# Side-chain edits at the interface of a nanobody and an H-type lectin domain protein

The target was an H-type lectin domain-containing protein from a Pseudomonadota bacterium: MTRVRASATTTALAASLVVKADRGTLYGLTGYNNRSSSQFIQIHDASSLPADAAVPTIVFQVPATSPFSLDYNEGREFQVGIVVSNSSTAATKTIGSADCWFDVQYI

The starting binder was a 116-residue nanobody: EVKLVESGGGLVQPGGSLRLSCAASGSGSFLIFAGWYRQTPGKQRDLVADIDIDGGTTYGDSVKGRFTISRDNTKNTVYLQMNSLKPEDTAVYYCYGIPRDYTLYWGQGTQVTVSS

This is the structural model for those sequences.
């Protein structure tokens, strides 16, 4: 059983990654928060990076200078697209700096 | 599957106090991060306060020193104690919560009105 068909990855520190600009299924996300403070990692159902104040579908906090990982064995469906971002606030997107590495497994 | 229900809103005079509650229920509903936003008509939701699983808190600048967020993990409930209320605090207050699967949930909102 294949859980991952494609990967999208950052090649430099980033604030976001447009993983897929069309509907898809998220299976995994790994990365690293290079900022010296905690941040939130958000996953948006969107085809491009949404404006600040946008409400994400998935949110988790990551400590300063720490790796993170997220695994959805059966996948999480996104209807518009899959965009990952960092954020200083949890429940809305608030401007993030290029402080993260992202590596995303999706269909 | 997770449901958040706010209560405790109402009408209060300036300088008064209210305590909001947000109870989480449903399978997998234990909140690892939770908080409150508020919204006035025609504006975006603003962060009021949030609290992590270890009790760490963050407050919006306009409420710092007047509002206190707390949680009772045995009741899976988050509280917002609002003191020294001002007319500017009038808004619909929304609870949000993030359970262990990291899905973001919102409550229905509760109206707080500060008026003489």
């Amino acid at each position: 059983m294949t859980r991952v068909r494609a990967s999208a990855t950052t090649t430099a520190l980033a604030a976001s990654l447009v993983v897929k600009a069309d509907r898809g299924t998220l299976y995994g996300l790994t990365g690293y928060n290079n900022r010296s403070s905690s941040q939130f990692i958000q996953i948006h159902d969107a085809s491009s990076l949404p404006a600040d104040a946008a409400v994400p579908t998935i949110v988790f906090q990551v400590p300063a200078t720490s790796p993170f990982s997220l695994d959805y064995n059966e996948g999480r469906e996104f209807q518009v697209g899959i965009v990952v971002s960092n954020s200083s606030t949890a429940a809305t997107k608030t401007i993030g700096s290029a402080d993260c590495w992202f590596d995303v497994q999706y269909i | 599957e997770v449901k958040l229900v706010e209560s405790g809103g109402g009408l209060v005079q300036p300088g008064g106090s209210l305590r909001l509650s947000c109870a989480a229920s449903g399978s997998g509903s234990f909140l690892i991060f939770a908080g409150w936003y508020r919204q006035t008509p025609g504006k975006q939701r603003d962060l009021v306060a949030d609290i992590d699983i270890d009790g760490g808190t963050t407050y919006g600048d306009s409420v710092k020193g007047r509002f206190t967020i707390s949680r009772d993990n045995t009741k899976n409930t988050v509280y917002l104690q609002m003191n020294s209320l001002k007319p500017e605090d009038t808004a619909v207050y929304y609870c949000y919560g993030i359970p262990r699967d990291y899905t973001l949930y919102w409550g229905q909102g509760t109206q707080v009105t500060v008026s003489s």

Residues are numbered sequentially along each chain, without an antibody numbering scheme. All structures and binding changes were computed by a predictive model, and none was measured.

The site centred on a target strand containing T57, V59 and F60. The binder's CDR3 lay alongside it, with Y102 and L104 forming backbone-to-backbone hydrogen bonds, while D101 and T103 reached target Y72 and R76. Binder F33, in CDR1, rested on target F40 and A90. Framework residues Y37, Q44 and W106 met the target loops bearing A53, V55, A91 and T92. Each variant was built from, and compared with, the best design so far, termed the baseline.

## F33→M and T103→R

Binder F33 lay against target F40 and A90, and T103 hydrogen-bonded to target R76. With methionine and arginine in their places, the variant was predicted to bind more weakly. M33 touched only F40, R103 sat against R76, and binder D101 lost its bond to target Y72. Repulsion between the arginines was a plausible cause, although the methionine may have contributed.

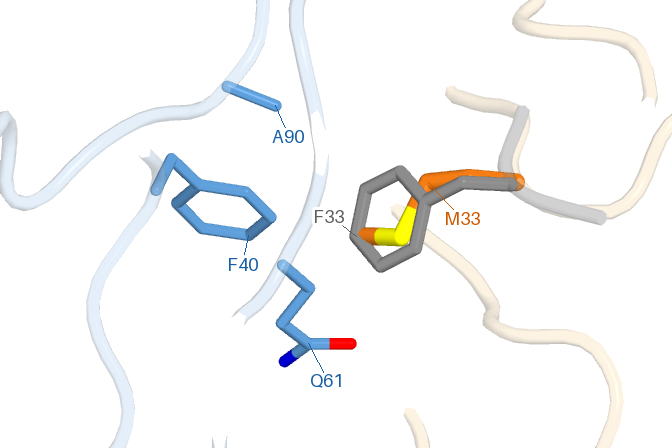
F33→M near target F40, Q61 and A90, with the old side chain in gray, the new one in orange and target residues in blue. Throughout, dashed lines are the polar contacts of just the one model drawn; a bond that most other predictions lack is treated as absent in the text.

## Y96→R and Y102→F

Both tyrosines belonged to CDR3: Y96 covered target A90 and A91, while Y102 paired with the target V59 backbone and touched F60 and L70. Predicted binding was far weaker, and the model could not place the variant reliably. Arginine would have brought a charge against two alanines, a harsher change than removing a hydroxyl, but the edits were not separated.

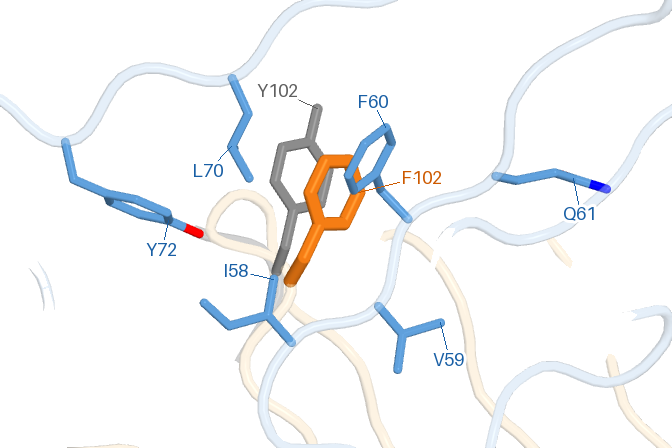
Y102→F, superimposed on the baseline pose, beside target V59, F60, L70 and Y72.

## I98→L and D101→Y

In CDR3, I98 contacted target V59, and the backbone of D101 bonded to target Y72. This variant was predicted to bind much more weakly. No dependable complex emerged, so contacts could not show whether the relocated side-chain branch or the added ring was responsible.

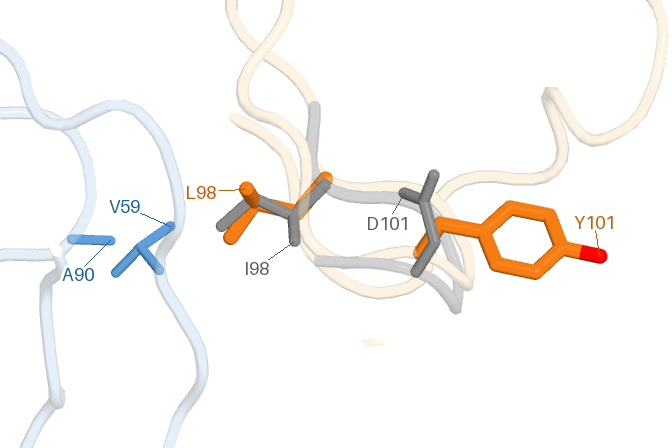
I98→L and D101→Y, with target V59 and A90.

## Y102→F and L104→P

These edits altered both residues that paired with the target strand, Y102 opposite V59 and L104 opposite T57. The leucine side chain also touched target P56, V59 and A91. A large drop in predicted binding followed. F102 kept the tyrosine's contacts, whereas P104 touched only V59, and bonds to the target T92 side chain and Y72 were lost elsewhere. Proline has no amide hydrogen to donate, making the broken pairing with T57 the likelier cause.

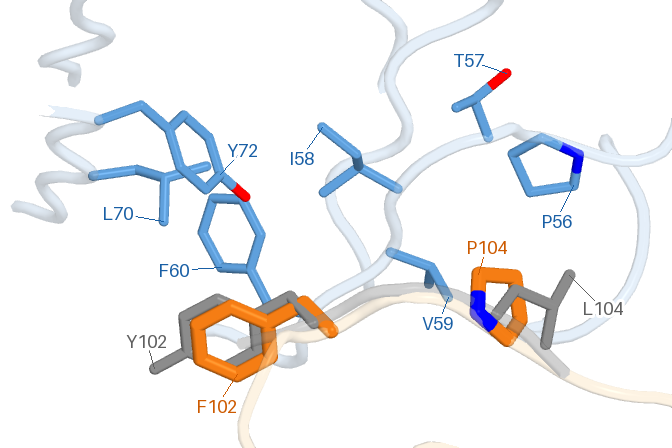
Y102→F and L104→P along target P56 to F60, with L70 and Y72.

## Y96→G and I98→F

Here the ring of Y96, on target A90 and A91, was removed, and a ring replaced I98, on target V59. The model predicted weaker binding. G96 made no lasting contact, while F98 reached both V59 and F60. The added contact apparently did not offset the flexibility of glycine or the bulk of phenylalanine.

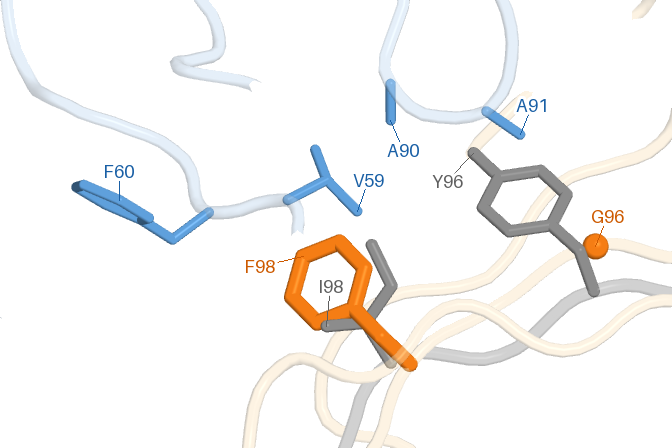
Y96→G and I98→F near target V59, F60, A90 and A91.

## Y102→G and L104→V

Both strand-pairing residues were shortened: Y102, which touched target F60 and L70, and L104, which spanned target P56, V59 and A91. The variant was expected to bind far more weakly. G102 retained only its backbone bond to V59, and V104 touched V59 alone, without the bond to target T57. Valine may have been too short for the leucine's site, and glycine may have loosened the loop.

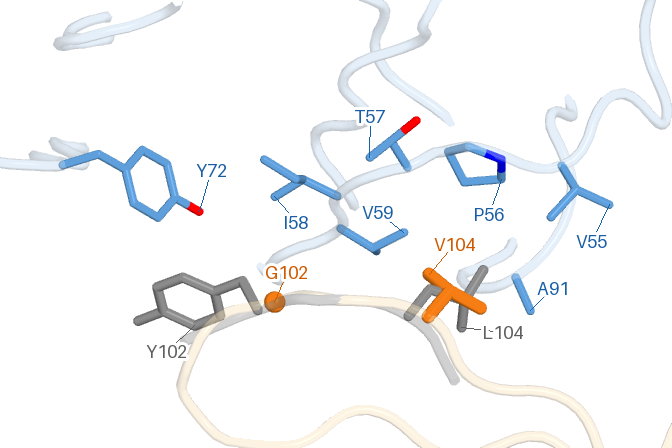
Y102→G and L104→V, with target V55 to V59, Y72 and A91.

## I98→V

This edit removed one carbon from the CDR3 isoleucine resting on target V59. The variant was predicted to bind more tightly and became the baseline. V98 still touched V59, and binder Y37 gained a hydrogen bond to the target A91 backbone. That bond had also appeared in variants predicted to be weaker, so a less crowded fit at position 98 seemed the better explanation.

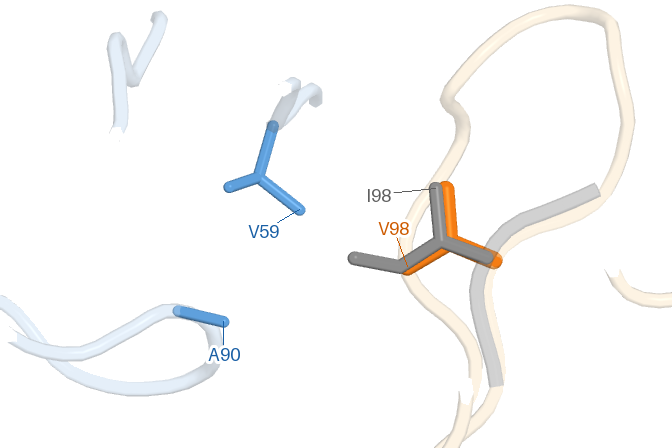
I98→V beside target V59 and A90.

## F33→M and V98→I

In the new baseline, F33 touched target F40, V59, F60 and A90, and V98 touched V59. Introducing methionine and restoring isoleucine weakened predicted binding. M33 kept only F40 and A90, while I98 still met V59. Reversing the previous edit could have explained the decline, leaving methionine's role uncertain.

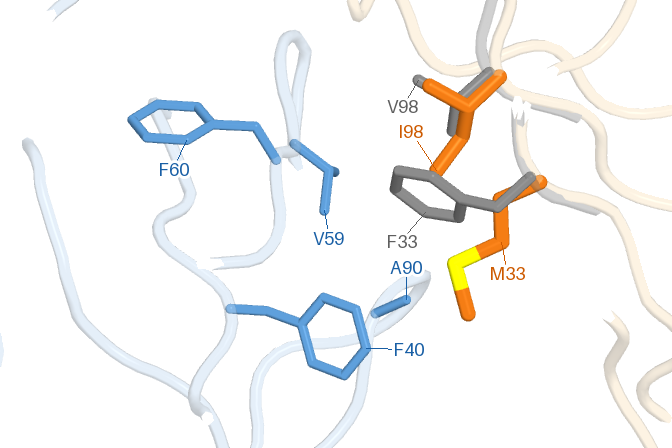
F33→M and V98→I among target F40, V59, F60 and A90.

## Y96→F and L104→K

Y96 lay on target A90 and A91, and L104 on the nonpolar patch of target P56, V59 and A91. The pair was predicted to bind much more weakly, with no trustworthy binding geometry. Burying a charged lysine in that patch was probably costlier than losing the tyrosine hydroxyl, although neither edit was tested alone.

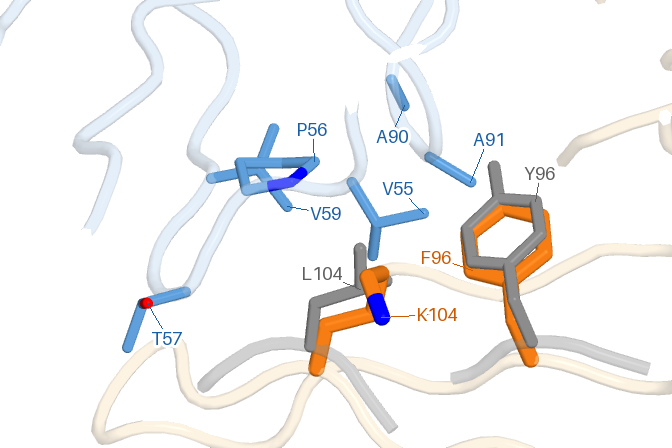
Y96→F and L104→K near target P56, V59, A90 and A91.

## V98→L and D101→F

Leucine replaced the valine touching target V59, and phenylalanine replaced the aspartate whose backbone bonded to target Y72. Predicted binding fell sharply, and the model found no convincing complex. This repeated the earlier result for leucine at 98 with an aromatic at 101, again without distinguishing their effects.

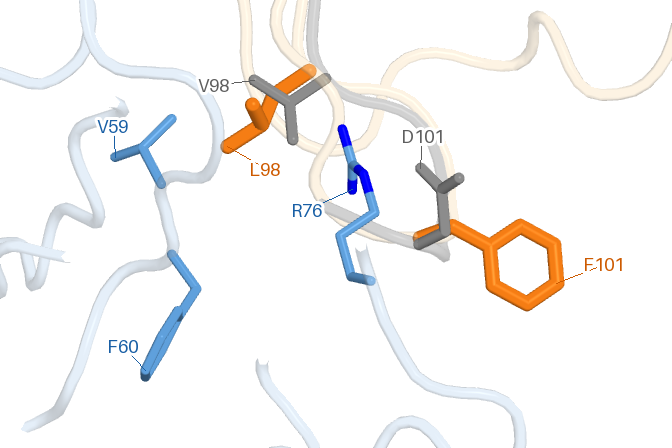
V98→L and D101→F, with target V59, F60 and R76.

## F33→L and Y102→N

Two rings were replaced: F33, on target F40, V59, F60 and A90, and Y102, on target F60 and L70. Tighter binding was predicted, and both edits were carried forward. L33 touched only F40, N102 kept only the backbone bond to V59, and the binder D101 backbone gained a bond to target R76. Smaller side chains may have let CDR3 settle more favorably, but neither edit could be credited individually.

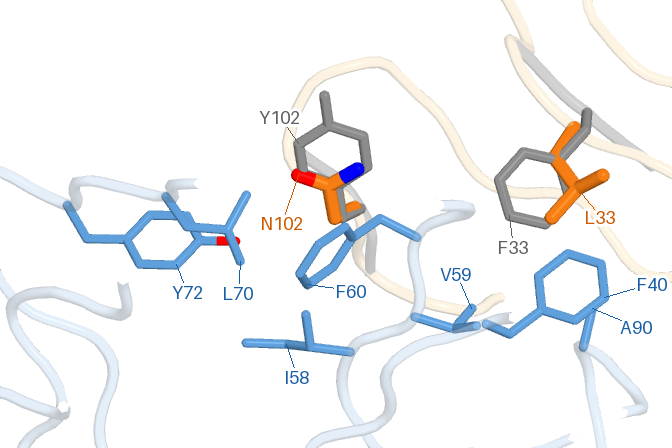
F33→L and Y102→N, with target F40, V59, F60, L70 and A90.

## V98→P

The CDR3 valine against target V59 was changed to proline. This variant was predicted to bind far more weakly. P98 still touched V59, and binder Y37 gained a bond to the target T92 backbone, so contacts did not explain the loss. Proline's restricted backbone may have strained the loop.

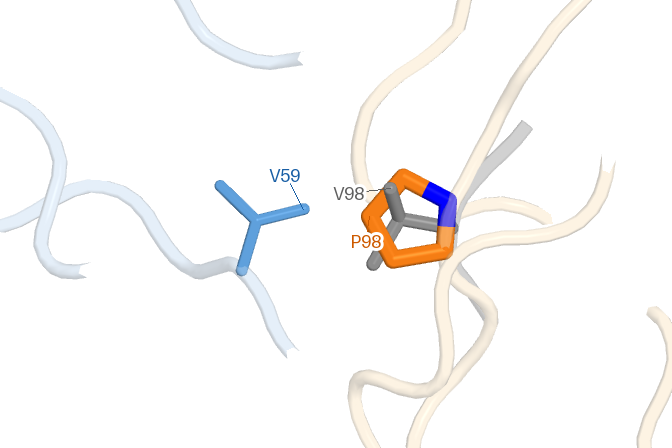
V98→P beside target V59.

## D101→Y

The backbone of binder D101 now bonded to both target Y72 and R76. With tyrosine there, the model predicted weaker binding. Both bonds survived, and binder N102 added one to Y72, so the cost may have come from removing a negative charge near R76. The decline was smaller than when tyrosine accompanied leucine at 98, which implicated that leucine, although the baselines differed.

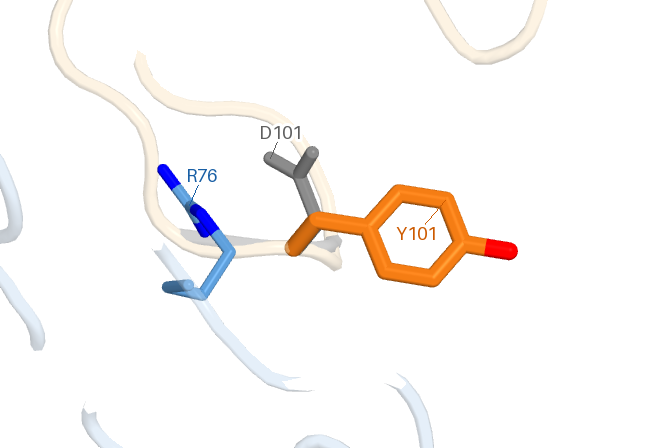
D101→Y near target R76.

## D101→K and N102→Y

Lysine replaced D101, whose backbone bonded to target Y72 and R76, and tyrosine returned in place of N102, which paired with target V59. The result was predicted to bind more weakly. Y102 recovered its contacts with target F60 and L70, but K101 lost the bond to R76. A positive charge near that arginine was a likely liability, though the restored ring may have shared responsibility.

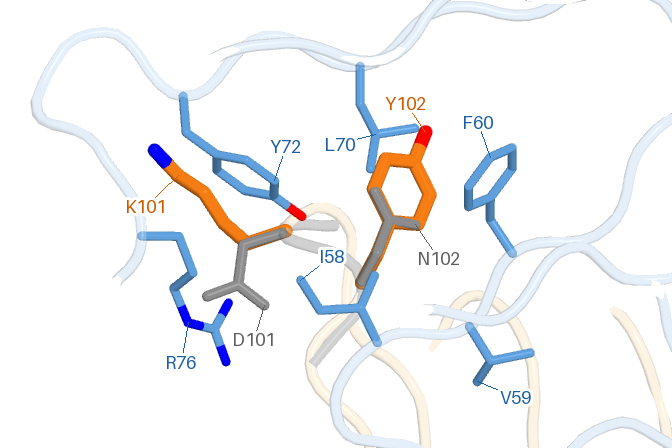
D101→K and N102→Y, with target V59, F60, L70, Y72 and R76.

## L104→Y

Binder L104 still paired with target T57 and touched P56, V59 and A91. Tyrosine here made predicted binding far weaker, leaving no reliable model of the complex. This single edit showed that position 104 was sensitive in its own right, probably because its site could not accommodate a large, polar-tipped ring.

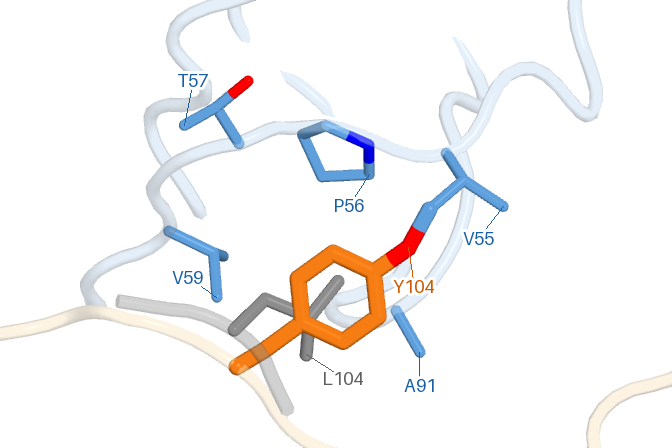
L104→Y near target V55, P56, T57, V59 and A91.

## L33→R and N102→G

L33 rested on target F40, and N102 formed the backbone bond to target V59. The variant was predicted to bind much more weakly. Nevertheless, both contacts persisted, R33 added a hydrogen bond to target Q61, and binder D101 formed a salt bridge with target R76. Desolvating the arginine or making CDR3 more flexible may have outweighed these gains.

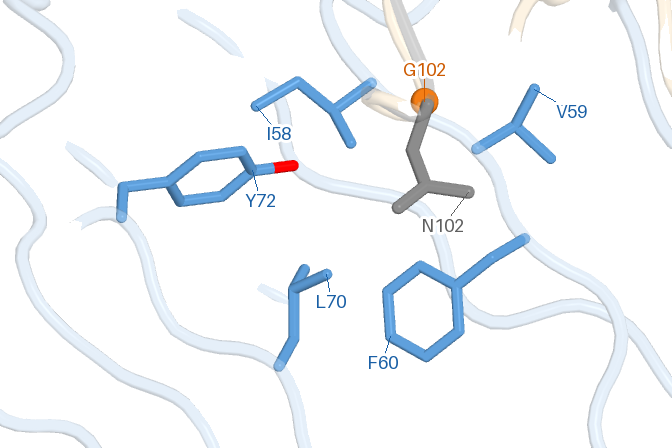
N102→G beside target V59, F60, L70 and Y72.

## I53→E and Y96→P

Binder I53, in CDR2, had no consistent target contact, while Y96 covered target A90 and A91. This pair was predicted to bind more tightly and became the baseline. E53 likewise made no regular contact, and P96 touched only A91, but framework L47 and W106 newly reached target T89 and T92, respectively. A compact, rigid proline may have let this target loop approach the framework, although an indirect effect of glutamate could not be excluded.

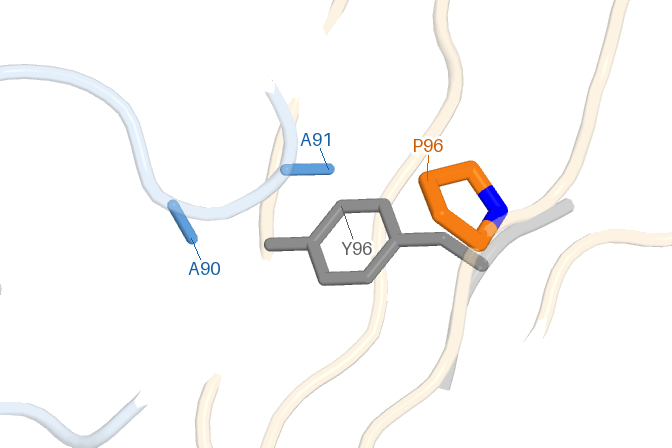
Y96→P beside target A90 and A91.

## D52→W

Binder D52, in CDR2, only grazed target Q61. Tryptophan left predicted binding essentially unchanged and was not retained. W52 lay against target F40 and Q61 and hydrogen-bonded to the latter, so additional contact at this edge brought no evident benefit.

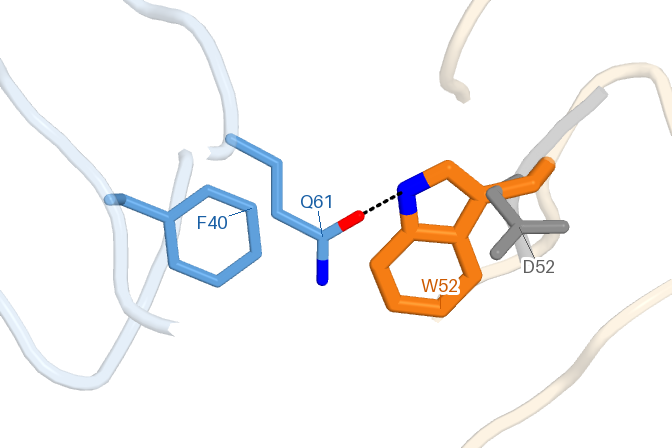
Binder D52→W near target F40 and Q61.

## N102→S

Binder N102 engaged the target through its backbone bond to V59. The serine variant was predicted to bind about as tightly, and the baseline was kept. S102 preserved that bond, although binder D101 lost its bond to target R76. Either small polar side chain appeared sufficient to support the strand pairing.

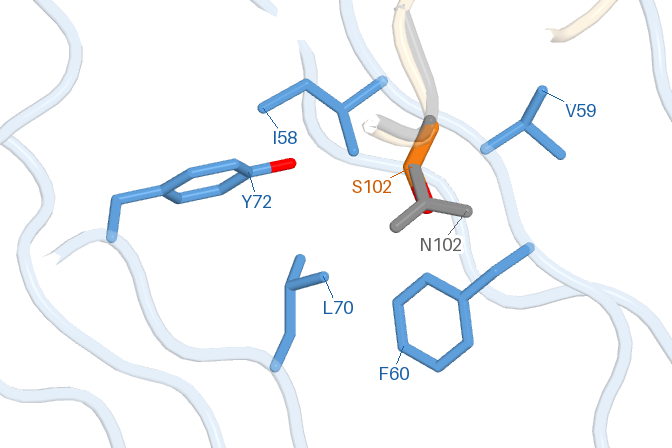
N102→S beside target V59, F60, L70 and Y72.

## The resulting design

The best design carried F33→L, I53→E, Y96→P, I98→V and Y102→N. It was predicted to bind far more tightly than the starting nanobody, with a confidently modelled interface.

Its sequence was: EVKLVESGGGLVQPGGSLRLSCAASGSGSFLILAGWYRQTPGKQRDLVADIDEDGGTTYGDSVKGRFTISRDNTKNTVYLQMNSLKPEDTAVYYCPGVPRDNTLYWGQGTQVTVSS

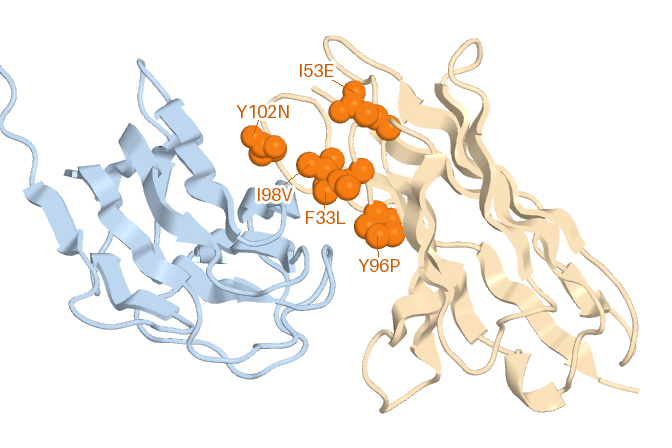
The whole final complex, with the target in pale blue, the binder in pale orange and the side chains that differ from the start as orange spheres.

## What the target asks of a binder

The predictions favored a CDR3 paired with the target strand at T57 and V59. They supported leucine at binder position 104, against target P56, V59 and A91, since every variant replacing it fared far worse. At 98 they favored valine over isoleucine or proline and gave no support to larger residues. Asparagine or serine sufficed at 102, whereas both variants with glycine there did poorly.

Near target Y72 and R76, the predictions favored keeping binder D101 and T103 and avoiding positive charge. Leucine at 33, against target F40, and proline at 96, against target A91, each belonged to a favorable pair, while arginine at either position appeared only in poor ones. Framework Y37, L47 and W106 completed the interface along the target loop from T89 to T92. Overall, the predictions favored compact side chains around an intact strand pairing, and added bulk or extra contacts alone did not improve modelled binding.